The target is PilM, a type IV pilus biogenesis protein from Enterobacteriaceae, and its sequence as modelled is: MQNQLPQQARQTLAYVSALNDWRYDHPLQNGTITASQLGIPFSGHLKNQVVSNRLWVWQPAKPGLFNALLAESGHSALTGQVRGRRLFDATNTDMQVTVPDAVPDGSLVCLN
The binder is a nanobody, a single antibody domain of 121 residues, and its starting sequence is: QVQLVESGGGLVQAGGSLRLSCAASGFTDSIIIVYWYRQAPGKEREWVAAIFLVYDSTRYADSVKGRFTISRDNAKNTVYLQMNSLKPEDTAVYYCNVRTSRRGDDGYSYWGQGTQVTVSA

Backbone model:
Amino acid sequence: MQNQLPQQARQTLAYVSALNDWRYDHPLQNGTITASQLGIPFSGHLKNQVVSNRLWVWQPAKPGLFNALLAESGHSALTGQVRGRRLFDATNTDMQVTVPDAVPDGSLVCLN
Amino acid sequence: QVQLVESGGGLVQAGGSLRLSCAASGFTDSIIIVYWYRQAPGKEREWVAAIFLVYDSTRYADSVKGRFTISRDNAKNTVYLQMNSLKPEDTAVYYCNVRTSRRGDDGYSYWGQGTQVTVSA
């Protein structure tokens, strides 16, 4: 069993936590929080955008990462994978949200 | 009353070790992140390490990676910074910064008073 997936999932969730902590101090309706602004290095594959005061976090998908995110978050995060600019949950059900233009098809997304 | 008590600084020779503590009490909101920062004389404050308590994830600045370890003791509500293989360039005042969830008490960010670490050649 690869321990890399649980660790990558925890790092993803830490990224979300760091971004939301930054947002408490720096209101942002729309935009990207840069690595310089955040001041904490994370993997360059992790991306973010705030759209209408809602935080989008995404990264390239890989086998097992989706389930690892669900497990590490206690199934409390809105997590989906992009297909046709829509998010699909782990049961392959359309979550009825459209992703921002910046989010590539196939991406694994955490929505906040 | 919210209290944030830092300890563990001091004078040490290069190659030595110190363990800093950041003890929190009286918080009504959940503590979700603890950062360690340092500031050397004449320099801007720089980030050193973070622990993300909800998901038990840690991050380190490149300059300290492999030498410093951040950890926690949930029973004591205390976060530690273990500093090994200390170098003169680690000389600074070290600060912990506690971040909480917002629950109406407006306690987003709390800073310790700082503790001096001096590493002699």

Residues in both chains were numbered sequentially from the first one shown. All the structures and binding effects described here were computed, and none was measured.

The site on PilM joined two surfaces. One was helical and carried Leu13, Ala14 and Ala18, with Asp21, Tyr24 and Asp25 further along. The other was a loop running through Ile40, Pro41 and Phe42. In the starting model, the binder's Phe52 sat against Ala14, Ala18 and Phe42, while Tyr55 covered Leu13. Arg59 reached the loop, and Trp47 lay against Ile40 and Pro41. On the acidic side, Ile33 and Tyr35 met Asp21, Arg99 formed salt bridges with Asp21 and Asp25, and Tyr108 rested on Tyr24. This starting binder was the first template, and each variant was compared with the best design so far.

Let's talk about three substitutions made together: glutamate in place of Ile33, threonine in place of Tyr55 and tyrosine in place of Arg99. They were predicted to hurt binding to the target badly. The template's Ile33 and Arg99 both met the target's Asp21, and Tyr55 covered Leu13; the variant could not be placed reliably on the site. Putting a negative charge near Asp21 while removing a positive one probably caused repulsion, though the three effects cannot be separated. The template stayed as it was.

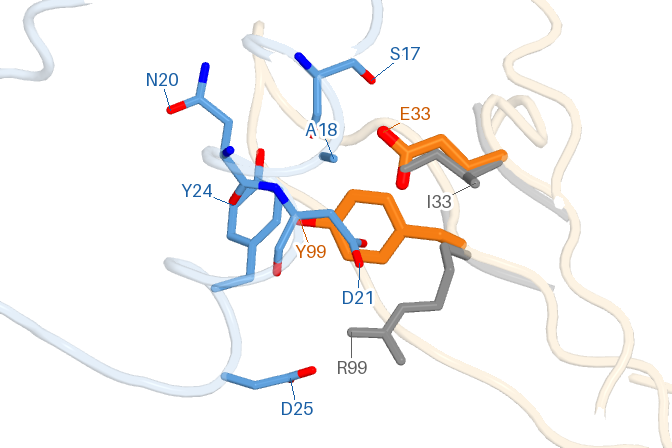
Tyrosine in place of Arg99 and glutamate in place of Ile33, laid onto the earlier pose near the target's Asp21, Tyr24 and Asp25, with the old side chains in gray, the new ones in orange and the target's residues in blue. In every panel, a dashed line is a polar contact in that particular model; the discussion ignores those that don't recur across predictions.

The next variant had serine in place of Thr100, in the third binding loop (CDR3). This form of the binder was predicted to grip the target about as tightly as before. Neither side chain made a lasting contact with PilM, and both are small and polar, so little was likely to change. The substitution was not carried forward.

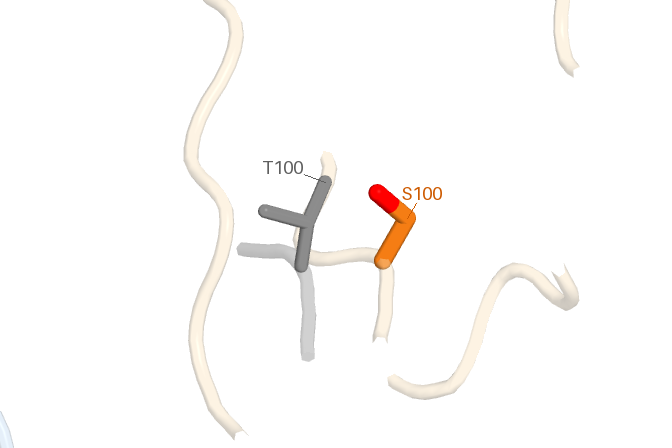
Serine in place of Thr100, with no target residue close enough to be drawn.

Quick pass on tryptophan in place of Ser57, in the second binding loop (CDR2): it seemed, in the model, to hurt binding severely. Ser57 had only grazed the target's Arg10, Gln11 and Ala14, and with tryptophan there the binder no longer settled convincingly on the site. The new side chain was probably too bulky for that space. The template kept Ser57.

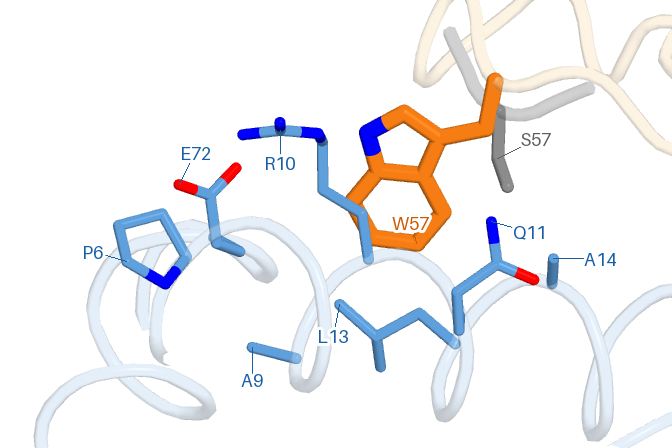
Tryptophan in place of Ser57, laid onto the earlier pose near the target's Arg10, Gln11 and Ala14.

Let's talk about tyrosine in place of Arg59. It was predicted to hurt binding to the target by a wide margin. Arg59 had lain along the target's Ile40 and Phe42 and hydrogen-bonded to the backbone of Pro41. No trustworthy placement emerged for the variant. Tyrosine lacks arginine's long, charged side chain, which may have weakened the hold on this loop. Arg59 stayed.

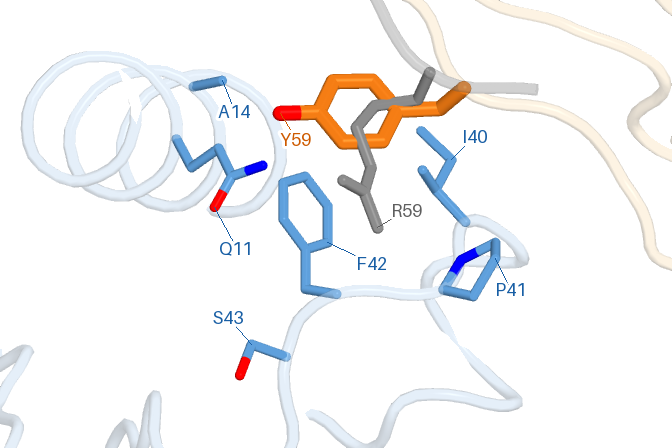
Tyrosine in place of Arg59, near the target's Ile40, Pro41 and Phe42.

Next came methionine in place of Phe52, arginine in place of Tyr55 and asparagine in place of Arg102, all in one variant. This form was predicted to grip the target far less tightly. Phe52 had filled the space between the target's Ala14, Ala18 and Phe42, and Tyr55 had covered Leu13, whereas Arg102 had no steady contact to lose. The binding mode became uncertain. Losing two aromatic side chains from a greasy patch is a plausible cause, but the variant cannot say which loss mattered more. None of the three was kept.

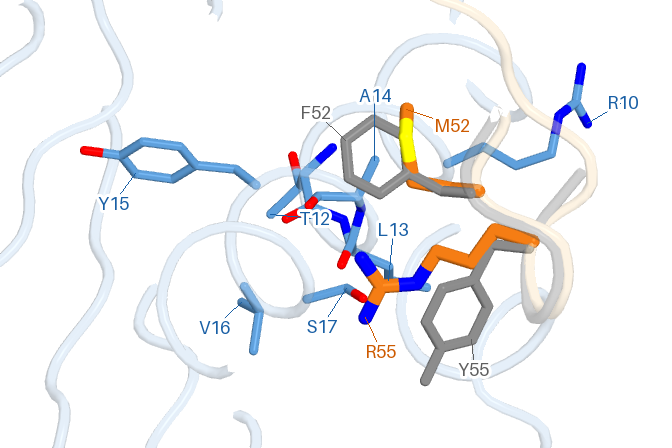
Arginine in place of Tyr55 and methionine in place of Phe52, laid onto the earlier pose near the target's Leu13 and Ala14.

Quick pass on aspartate in place of Ser57: it seemed, by prediction, to hurt binding greatly. The position borders the target's Arg10, so a negative charge might have looked promising there. Yet the model gave no dependable pose, and the contacts do not explain why. Ser57 remained in the template.

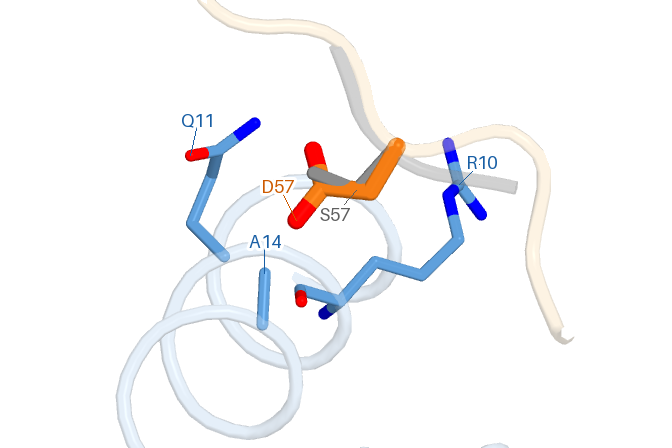
Aspartate in place of Ser57, laid onto the earlier pose near the target's Arg10, Gln11 and Ala14.

Let's talk about asparagine in place of Tyr108, in CDR3. It was predicted to help binding to the target. Tyr108 had rested on the target's Tyr24; Asn108 kept that contact and added a hydrogen bond to Asp21. Tyr35 lost its own hydrogen bond to Asp21, while Ser57 now lay against Arg10. The smaller, polar side chain may have suited this mixed surface. Asn108 entered the template.

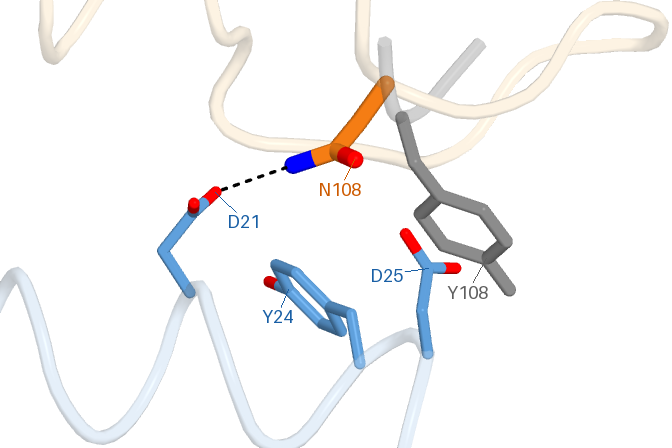
Asparagine in place of Tyr108, near the target's Asp21, Tyr24 and Asp25.

The next variant had phenylalanine in place of Tyr55, a change that removes only a hydroxyl group. This form was predicted to grip the target less tightly, a plain loss rather than a collapse. The binder took up a different pose: position 55 left the target's Leu13 and lay against Gln11, Ile40 and Phe42 instead. Without the polar hydroxyl, the ring may have favored a greasier setting. Tyr55 was retained.

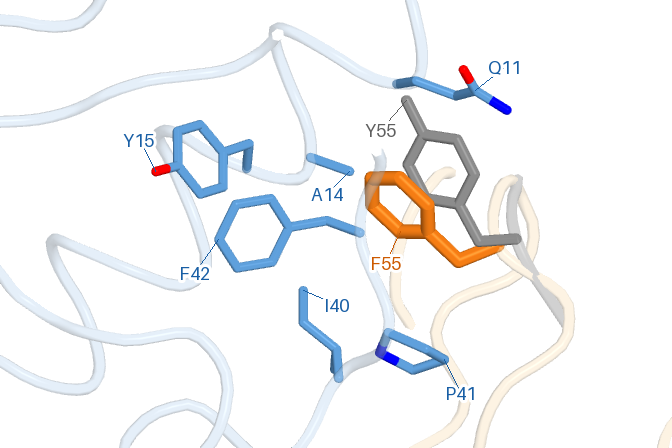
Phenylalanine in place of Tyr55, with the old binder laid onto the new pose near the target's Gln11, Ile40 and Phe42.

Quick pass on tryptophan in place of Phe52, glutamine in place of Ser57 and methionine in place of Ser101, made together: they seemed, in the model, to hurt binding drastically. Before the change, Phe52 sat among the target's Ala14, Ala18 and Phe42, Ser57 touched Arg10, and the backbone of Ser101 hydrogen-bonded to Tyr24. Afterwards, no pose could be relied on. Tryptophan may have been too large for the space Phe52 filled, but the variant does not isolate it. The template was unchanged.

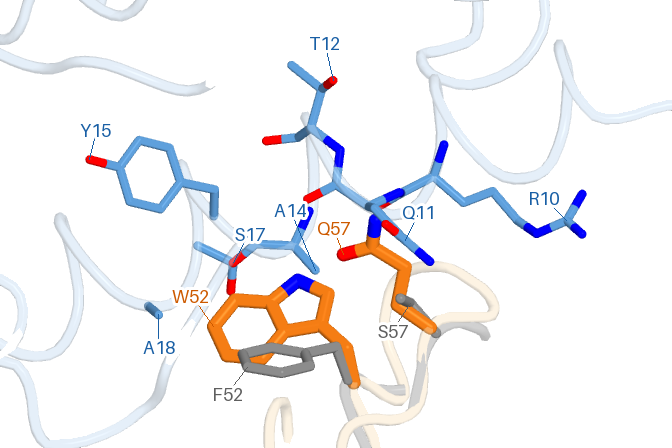
Tryptophan in place of Phe52 and glutamine in place of Ser57, laid onto the earlier pose near the target's Arg10, Ala14 and Ala18.

Let's talk about glutamine in place of Phe52, this time alone. It was predicted to hurt binding to the target very badly. The same contacts with the target's Ala14, Ala18 and Phe42 were at stake, and the variant found no secure placement. A polar side chain is poorly matched to such a nonpolar patch, which probably explains the loss. Phe52 stayed.

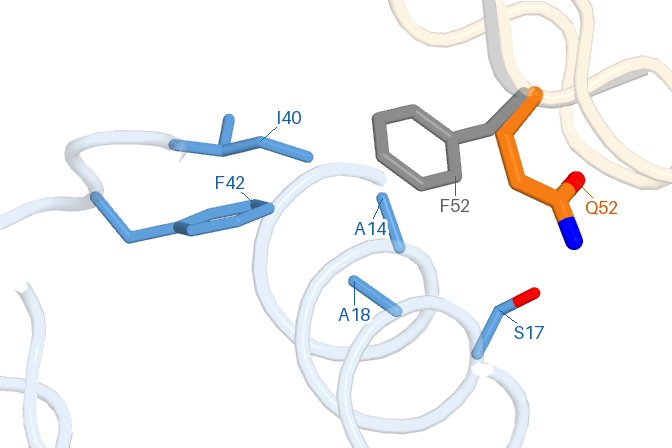
Glutamine in place of Phe52, laid onto the earlier pose near the target's Ala14, Ala18 and Phe42.

Next came isoleucine in place of Ser57, glutamate in place of Asp105 and tyrosine in place of Asn108, the last restoring the original residue. This form was predicted to grip the target more tightly. Ile57 covered Arg10, Gln11 and Ala14, where Ser57 had met only Arg10. Tyr108 still lay on Tyr24 but gave up asparagine's hydrogen bond to Asp21, which Tyr35 regained. Tyr55 also gained Ala14, Arg59 lost Phe42, and position 105 touched nothing steadily. The added nonpolar surface at position 57 may have helped, though the gain belongs to the set. All three substitutions joined the template.

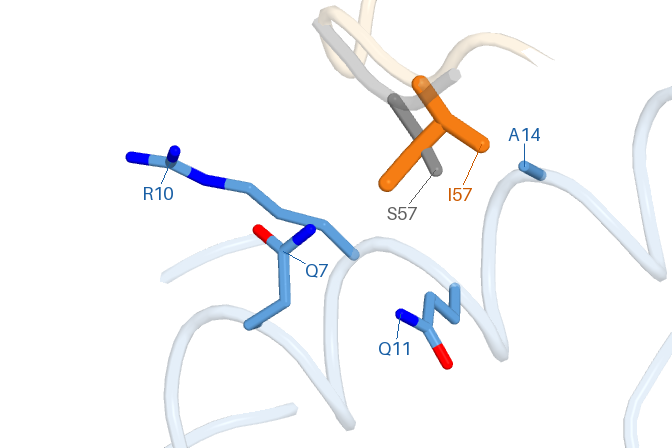
Isoleucine in place of Ser57, near the target's Arg10, Gln11 and Ala14.

Quick pass on leucine in place of Phe52: it seemed, by prediction, to hurt binding severely. Leucine is nonpolar too, yet the model could not hold the binder against Ala14, Ala18 and Phe42 with any certainty. Greasiness alone was apparently not enough, and the smaller side chain, lacking a ring, probably filled the space poorly. Phe52 was kept.

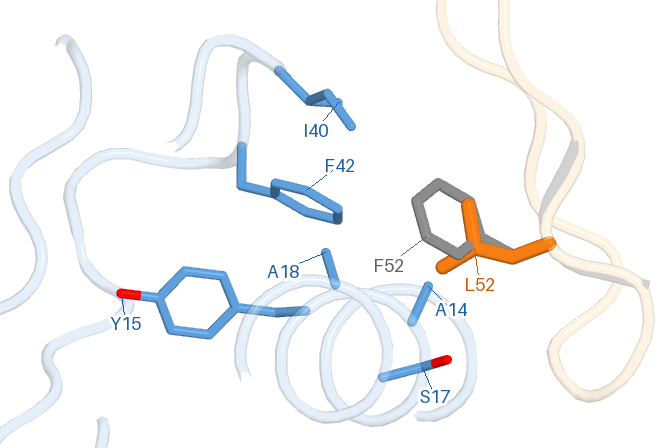
Leucine in place of Phe52, laid onto the earlier pose near the target's Ala14, Ala18 and Phe42.

Let's talk about glutamine in place of Tyr108. It was predicted to hurt binding to the target heavily. The template's Tyr108 lay against the target's Tyr24, and no firm pose replaced that arrangement. Asparagine, a close chemical relative, had done well here in an earlier template with different residues at 57 and 105. The contacts do not explain the contrast. Tyr108 stayed.

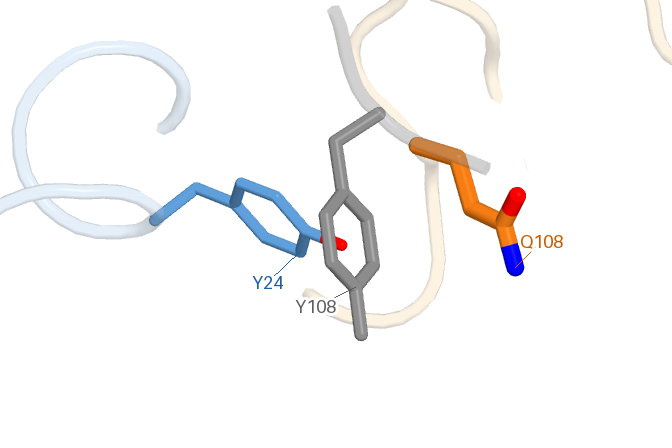
Glutamine in place of Tyr108, near the target's Tyr24.

The next variant had leucine in place of Arg99. This form was predicted to grip the target far less tightly. Arg99 had paired its positive charge with the target's Asp21 and Asp25, and leucine cannot do so. That missing charge probably accounts for the uncertain placement that followed. Arg99 remained.

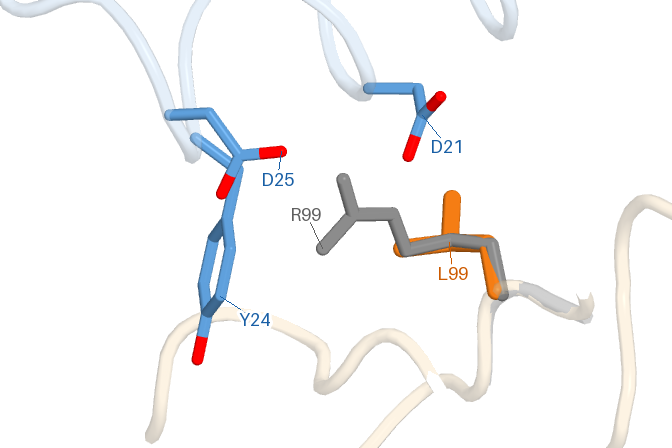
Leucine in place of Arg99, laid onto the earlier pose near the target's Asp21, Tyr24 and Asp25.

Quick pass on proline in place of Ile33, glycine in place of Arg99 and valine in place of Arg102, combined in one variant: they seemed, in the model, to hurt binding enormously. Ile33 had lain against the target's Asp21, and Arg99 had bridged Asp21 and Asp25; Arg102 had no steady contact. The pose could no longer be trusted. Losing the charge at position 99 again offers a likely reason, although the other two changes may have contributed. The template was left alone.

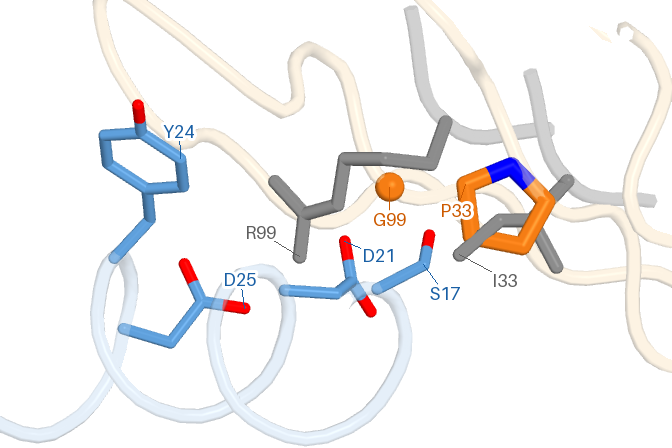
Glycine in place of Arg99 and proline in place of Ile33, near the target's Asp21, Tyr24 and Asp25.

Let's talk about alanine in place of Gly107, beside Tyr108 in CDR3. It was predicted to help binding to the target. Gly107 had only brushed Tyr24, and Ala107 made no steady contact at all. Elsewhere, Arg59 recovered its contact with Phe42. Alanine generally makes a backbone less flexible than glycine does, which may have steadied the loop, but the contacts do not show this. Ala107 was carried forward.

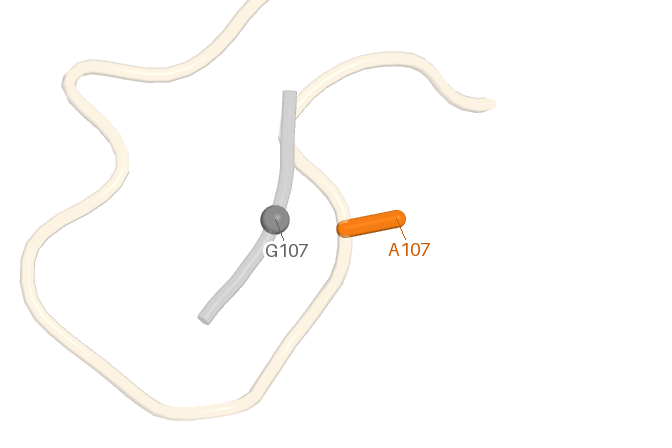
Alanine in place of Gly107, with no target residue close enough to be drawn.

That variant was the best design overall, predicted to bind far better than the starting binder, with isoleucine at 57, glutamate at 105 and alanine at 107: QVQLVESGGGLVQAGGSLRLSCAASGFTDSIIIVYWYRQAPGKEREWVAAIFLVYDITRYADSVKGRFTISRDNAKNTVYLQMNSLKPEDTAVYYCNVRTSRRGEDAYSYWGQGTQVTVSA

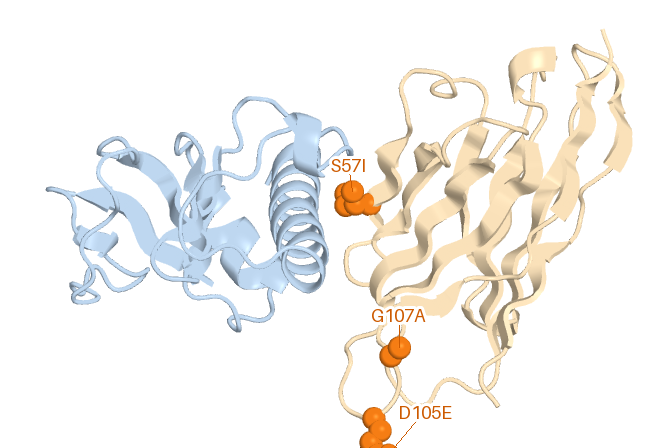
The whole final complex, with the target in pale blue, the binder in pale orange and the side chains that differ from the start shown as orange spheres.

What, then, does this site want from a binder? The predictions favor phenylalanine at position 52, set among the target's Ala14, Ser17, Ala18 and Phe42. Glutamine and leucine each failed there alone, and methionine and tryptophan failed in company. They also favor arginine at 99, facing Asp21 and Asp25; leucine alone was enough to undo binding, so uncharged replacements are best avoided. Arginine at 59 suits the loop from Ile40 to Phe42, and tyrosine did not replace it.

Position 55 favors tyrosine, since even phenylalanine cost some binding. Position 57 appears to welcome a mid-sized nonpolar side chain against Arg10, Gln11 and Ala14, though isoleucine was tested only alongside other changes; tryptophan and aspartate are the ones to avoid. At 108, tyrosine is the choice in the final design, asparagine worked in another setting, and glutamine did not. Ile33, Tyr35 and Trp47 complete the interface, but none was tested alone, so their exact needs remain open.